# Designing a minibinder against a GCN5-related N-acetyltransferase

Our target is a GCN5-related N-acetyltransferase from Bacillota.

Target sequence: MKVLLCEDADWLLSEEAFSIYASCMFQPTYEDYKAQMEDCLTDSSVKVFVCEHRDKKTGMMVLKLSEAVAEIVGIAVSDNARRKGIGKQLIQRVMESENMESIKAQTDDDSIGFYRKCGFSDERIVIEYPDGSAVRYNCVLR

Starting binder sequence: MLKRAINLFEEVLEGKYELKKSVEILEKLKEIVKKYIEEIEKDPEYFKLVIQALNGNGGYPTKEILEKIKKFYKEVEEALKKYKKLAQ

A model of the two together, with the target as the first chain:
């Protein structure tokens, strides 16, 4: 497995890239994906990493960097690759190669187990929305 | 969360509720979504929180996403007008 910074804008705007990233989107459409990715590509603080297995892209992670801290904007790993710990490897490889002091994420009850397995510490918070409160987790990996 | 509002709206359109109940739900949804838009426009950090909750572990605040939320508001408004006429 290889983890690469992806600078290929054509591929990042492709339907193949959408098919990988869609699993971390709400009600995904290619139109929404493309709009989000176009904004990411115009923001120099955003980097997209891909993981490849046997020349096949199997995961994507979008990071927003601010000094020595990275925030996970989205991370998606194919269902077939989830059992191999590819998400954890993506995060670990990027932390090492980008010389970050920390990586942070915010997540929900469904995904907090993944972040804990990756070594993140977390703080449970309650966020008030107009239609009621929701539990979220602020996650940090140092 | 806005996701809950979207799901409830879809249930109304699928005919899950009686007409009078549907009007009540649509009135509440209109108020909820309006407040989401007001809070998002006041506070970019709040917009980020809404998007993260809406997209799970993905999403980046964009004008396109805000326009989708405003379009949803208009859809709720239109549905409410229709359902009120049917309930008269």
């Amino acid at each position: 497995m290889k983890v690469l910074l992806c600078e290929d804008a054509d591929w990042l705007l492709s339907e193949e890239a959408f098919s990988i990233y869609a699993s971390c989107m709400f009600q995904p459409t290619y139109e929404d994906y493309k709009a989000q990715m176009e904004d990411c590509l115009t923001d120099s603080s955003v980097k997209v990493f891909v993981c490849e297995h046997r020349d096949k892209k199997t995961g994507m992670m979008v990071l927003k960097l601010s000094e020595a801290v990275a925030e996970i904007v989205g991370i998606a790993v194919s269902d077939n690759a989830r059992r191999k710990g590819i998400g954890k490897q993506l995060i670990q490889r990027v932390m090492e190669s980008e010389n970050m002091e920390s990586i942070k994420a915010q997540t929900d009850d469904d995904s907090i187990g993944f972040y804990r397995k990756c070594g993140f510490s977390d703080e449970r918070i309650v966020i008030e929305y107009p239609d009621g409160s929701a539990v979220r987790y602020n996650c940090v990996l140092r | 969360m806005l996701k809950r509002a979207i799901n409830l709206f879809e249930e109304v359109l699928e005919g899950k509720y009686e007409l009078k109940k549907s009007v009540e739900i649509l009135e509440k949804l209109k108020e909820i979504v309006k407040k989401y838009i007001e809070e998002i426009e006041k506070d970019p950090e709040y917009f980020k929180l809404v998007i993260q909750a809406l997209n799970g572990n993905g999403g980046y605040p964009t004008k396109e996403i805000l326009e989708k939320i405003k379009k949803f508001y208009k859809e709720v408004e239109e549905a409410l007008k229709k359902y009120k006429k049917l309930a008269q």

Every structure and binding effect here is a computer prediction, not a measurement.

## Round 1: M1I and N57Q

We begin with M1I and N57Q, which together rank lower than the starting design, our first incumbent. The binder's Met1 rests against the target's Tyr129 and Ala134, while binder Asn57 hydrogen-bonds to target Gly74, Thr107 and Ser111. Glutamine may be too long for that network, but the variant cannot be placed reliably, and either substitution could be responsible.

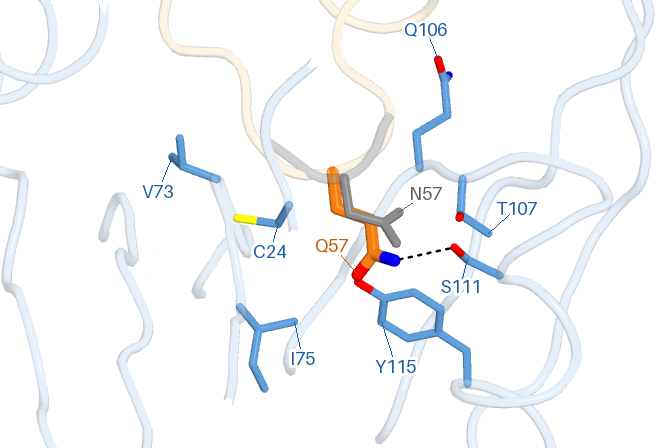
N57Q near target Thr107, Ser111 and Tyr115, with the old side chain gray, the new one orange and target residues blue. In every panel, a dashed line is a polar contact in that particular model; the description keeps to bonds found in a majority of the models.

## Round 2: Y36F and L54E

Pairing Y36F with L54E is predicted to weaken binding. The binder's Tyr36 hydrogen-bonds to target Asp131, and its Leu54 lies against target Phe26. We get no dependable structure, though removing a hydroxyl and putting a charge beside an aromatic ring are both plausible costs.

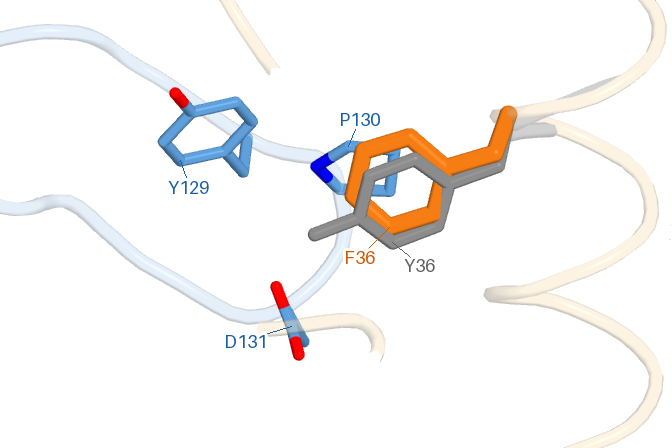
Y36F, overlaid on the incumbent's pose, with target Tyr129, Pro130 and Asp131.

## Round 3: G58L

G58L is inferior by the score. Gly58, in a binder loop, makes a backbone hydrogen bond with target Cys24. Where leucine would sit is uncertain, but such a close approach may leave little room for a side chain.

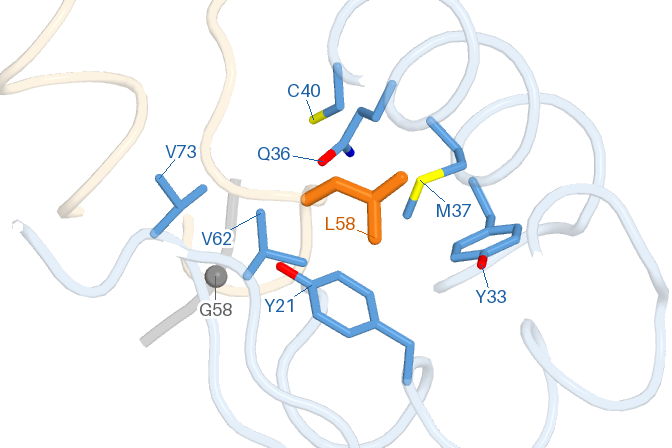
G58L, overlaid on the incumbent's pose, near target Tyr21, Tyr33, Met37 and Val73.

## Round 4: K48N

With K48N, we expect a weaker binder. Lys48, on the binder's third helix, forms a salt bridge with target Glu71. The new geometry is unresolved, but asparagine is short and neutral, so losing that charge pair is the likely explanation.

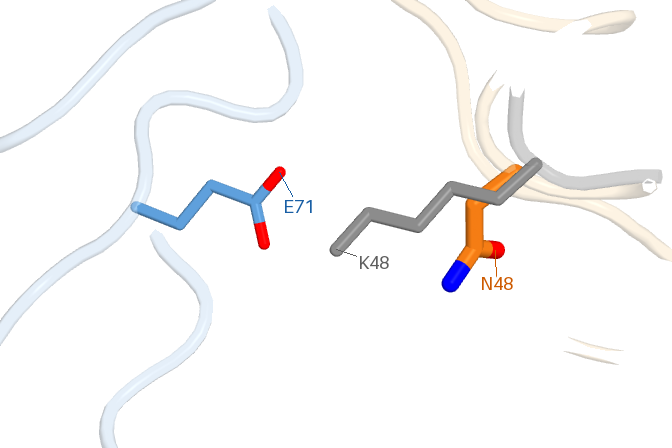
K48N beside target Glu71.

## Round 5: G58R

G58R is predicted to destabilize the complex. We cannot tell whether the backbone bond to target Cys24 survives, because the model offers no trustworthy placement. Since charged arginine and hydrophobic leucine both lose, size or backbone flexibility may matter more here than polarity.

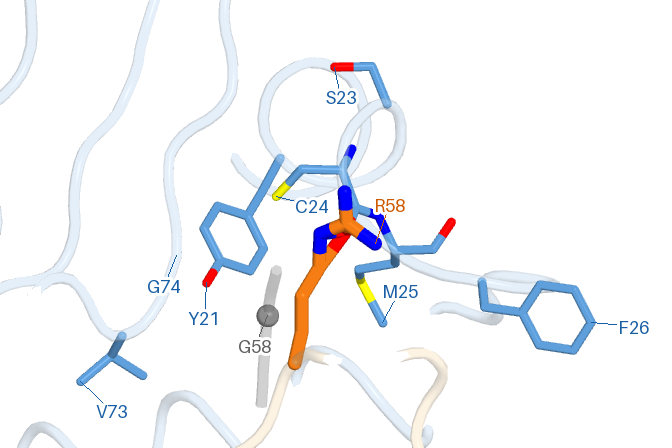
G58R among target Tyr21, Cys24, Met25 and Val73.

## Round 6: A53V

Next comes A53V, and it ranks lower. The binder's Ala53, in helix three, only grazes target Tyr129 and Arg136. Valine is bulkier and less comfortable in a helix; either property could hurt, though we have no reliable new contacts to check.

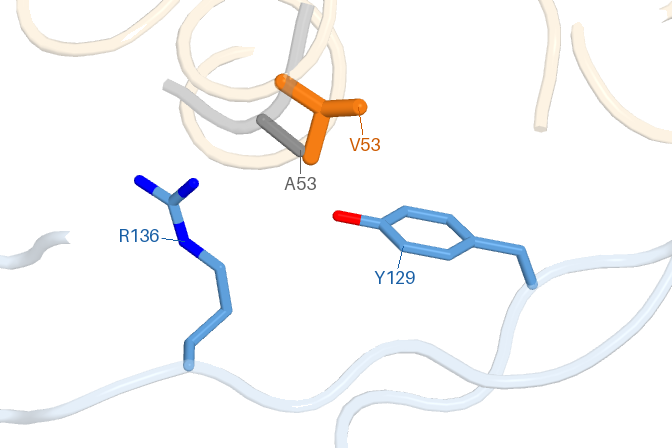
A53V with target Tyr129 and Arg136.

## Round 7: Y46L and G59I

Together, Y46L and G59I are predicted to weaken binding. The binder's Tyr46 leans on target Tyr129, and its loop residue Gly59 brushes target Tyr21, Gln36 and Val73. The variant's arrangement is unclear, so we cannot separate a lost aromatic contact from a possibly crowded loop.

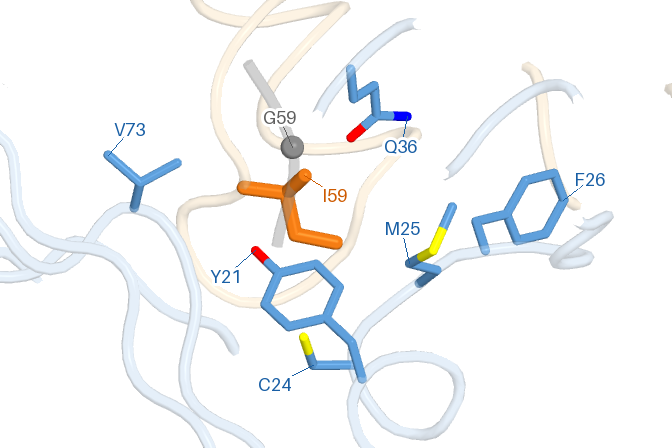
G59I near target Tyr21, Gln36 and Val73.

## Round 8: G58E

G58E ranks below the incumbent. Again we replace the binder glycine that pairs with target Cys24, and again no convincing complex emerges. Hydrophobic, positive and negative side chains all lose here, suggesting that the loop depends on glycine's smallness or flexibility.

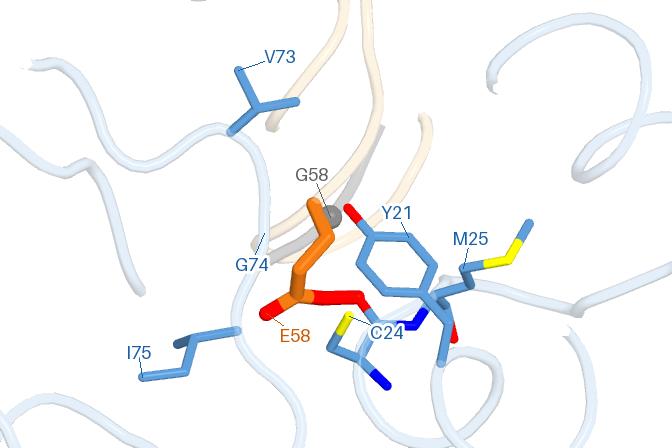
G58E among target Tyr21, Cys24, Val73 and Gly74.

## Round 9: K35Y

By the score, K35Y is inferior, so the starting design remains our incumbent. Lys35, on the binder's second helix, lies against target Pro130. Aromatic rings often stack well on proline, but this one has no settled position, and the contacts leave the result unexplained.

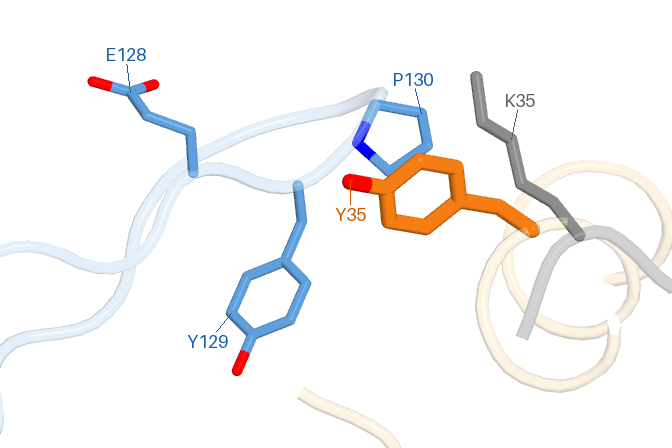
K35Y beside target Glu128, Tyr129 and Pro130.

## Round 10: E64H

E64H is predicted to strengthen binding greatly, and it becomes the incumbent. On the binder's fourth helix, Glu64 touches target Ala35 but sits near another negative charge, target Asp39. Histidine keeps the Ala35 contact, and both packs against and hydrogen-bonds to target Asp32. Trading repulsion for a hydrogen bond probably explains the gain, even though binder Tyr60 loses its backbone bond to target Gln36.

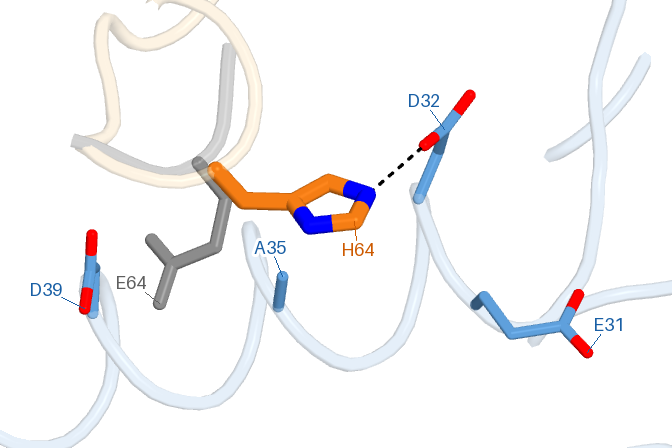
E64H with target Glu31, Asp32, Ala35 and Asp39.

## Round 11: Y46E and Y60K

Adding Y46E and Y60K gives what is expected to be a far weaker binder. In the incumbent, Tyr46 only skims target Glu128, Tyr129 and Pro130, whereas Tyr60 nestles against target Gln36, Asp39 and Cys40 and hydrogen-bonds to Asp43. That makes Y60K the natural suspect, but with two substitutions and no credible placement we cannot assign the blame.

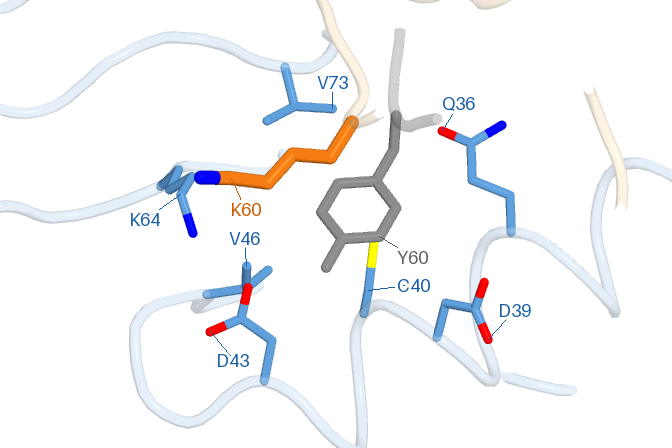
Y60K, overlaid on the incumbent's pose, near target Gln36, Asp39, Cys40 and Asp43.

## Round 12: Y60F

Y60F ranks far lower. Without its hydroxyl, the binder's ring loses the bond to target Asp43 and shifts toward target Tyr21, Met25, Tyr33 and Met37. Some contacts appear elsewhere, but the binder's Met1 and Arg4 lose hydrogen bonds to the target loop running from Asp131 to Ser133. The hydroxyl seems to help position the binder in a way that extra hydrophobic packing cannot replace.

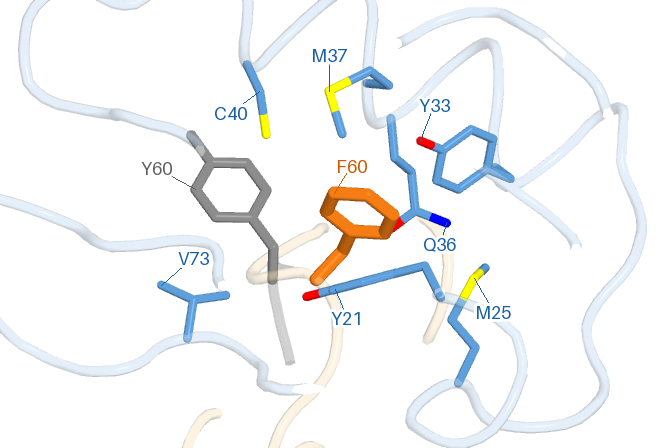
Y60F among target Tyr21, Met25, Tyr33 and Met37.

## Round 13: K3R and K21E

The pair K3R and K21E is superior by the score, and we carry both forward. Arg3, in the binder's first helix, rests on target Phe26 just as lysine does, while binder position 21 makes no lasting target contact either way. Elsewhere, binder Ala53 gains packing with target Arg136, and binder Tyr60 with target Val73. Those gains may contribute, but we cannot credit either substitution alone.

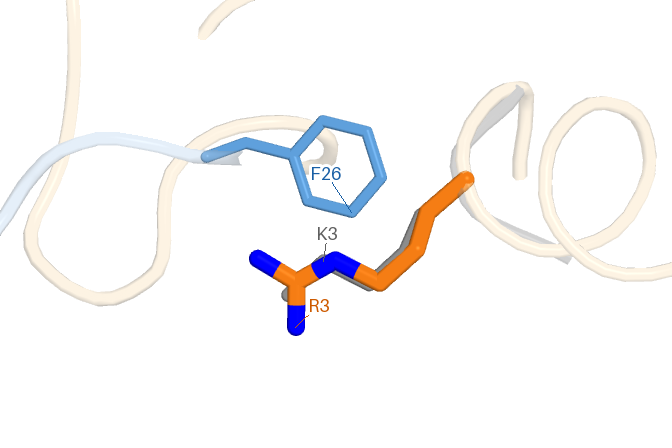
K3R beside target Phe26.

## Round 14: A53M and H64F

Combining A53M with H64F is predicted to destabilize the complex severely. Binder position 53 exchanges target Arg136 for Tyr129, and binder Phe64 keeps target Ala35 but loses Asp32. The binder's Arg4 also gives up its salt bridge and hydrogen bonds to the target loop. The lost polar contacts probably matter, although either substitution could drive the drop.

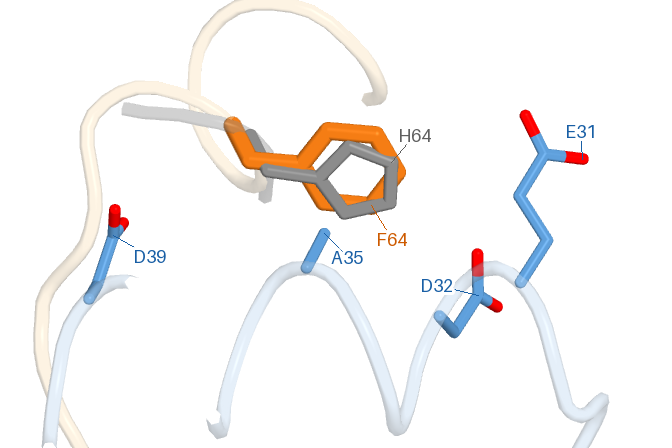
H64F with target Glu31, Asp32, Ala35 and Asp39.

## Round 15: I65Y

I65Y is predicted to stabilize the complex and joins the incumbent. At this stage Ile65, in the binder's fourth helix, has no persistent partner on the target. Tyrosine reaches target Met25, Asp32 and Gln36 only lightly, and binder Leu49 loses a backbone bond to target Tyr129. These contacts do not really explain the improvement.

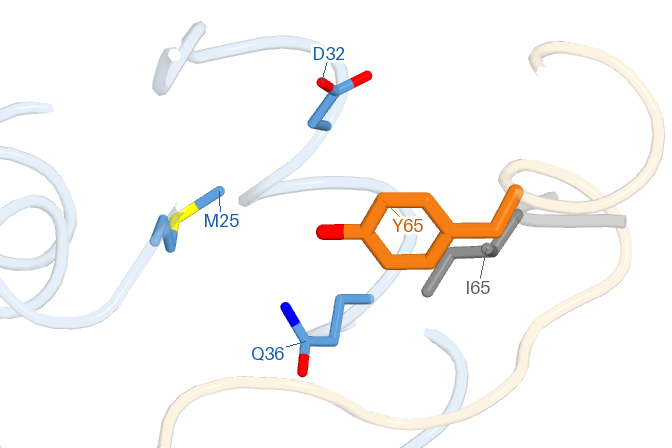
I65Y near target Met25, Asp32 and Gln36.

## Round 16: L49K

L49K leaves the ranking essentially unchanged, so we keep leucine. In the binder's third helix, Leu49 sits against target Ile127, whereas lysine makes glancing contact with Ile127 and Tyr129. This packing may contribute little, or lysine's long carbon chain may partly stand in for it.

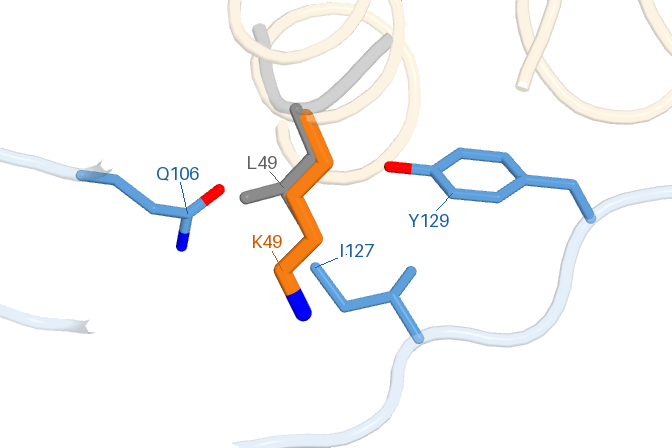
L49K with target Gln106, Ile127 and Tyr129.

## Round 17: R3W

R3W is expected to make a weaker binder, and the incumbent stays. Tryptophan touches target Phe26, as arginine does. However, the neighboring binder residue Arg4 loses its salt bridge with target Asp131 and its bond to the Gly132 backbone, perhaps because the bulky ring shifts the start of the helix.

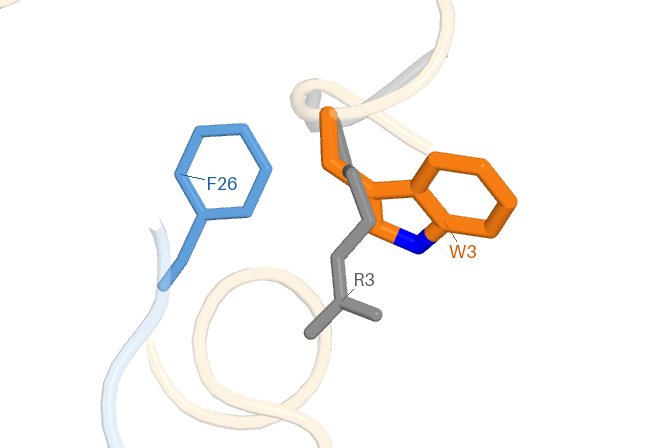
R3W beside target Phe26.

## The resulting design

Our best design carries K3R, K21E, E64H and I65Y. It ranks far higher than the start, and its interface is predicted with confidence.

Final binder sequence: MLRRAINLFEEVLEGKYELKESVEILEKLKEIVKKYIEEIEKDPEYFKLVIQALNGNGGYPTKHYLEKIKKFYKEVEEALKKYKKLAQ

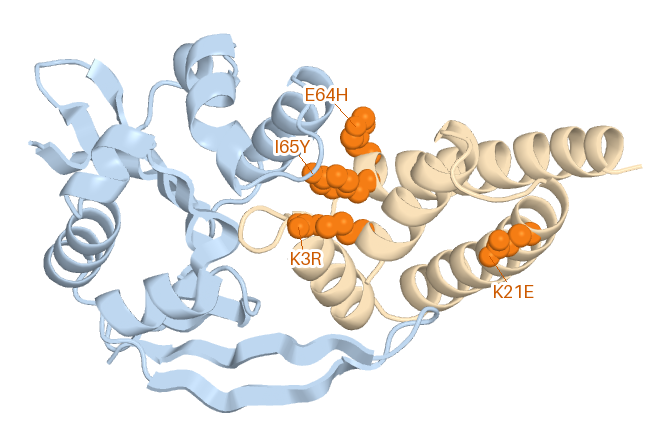
The whole final complex, with the target pale blue, the binder pale orange and side chains that differ from the start as orange spheres.

## What this target wants from a binder

Along the target's acidic helix, the predictions favor side chains that both pack and make polar contacts. The binder's His64 and Lys68 engage target Asp32, and its Tyr60 offers a hydroxyl to target Asp43. Tyrosine is also preferred to isoleucine at binder position 65, for unclear reasons.

In the binder's central loop, they favor keeping Asn57, Gly58 and Gly59, with the clearest evidence for Gly58. In the final model, Asn57 hydrogen-bonds to target Thr107, Ser111 and Tyr115, and Gly59 pairs with the backbone of target Val73.

Elsewhere, the modelled interface uses positive charges, with binder Lys48 meeting target Glu71 and binder Arg4 meeting target Asp131. The binder's Met1, Lys35 and Tyr36 cover the loop around target Pro130, while its Arg3, Ile6 and Leu54 present aliphatic surfaces to target Phe26.

On the binder, then, the predictions argue against an acid at position 64, a large side chain at 58, removing the charge at 48 or the hydroxyl at 60, and added bulk that costs Arg4 its polar contacts.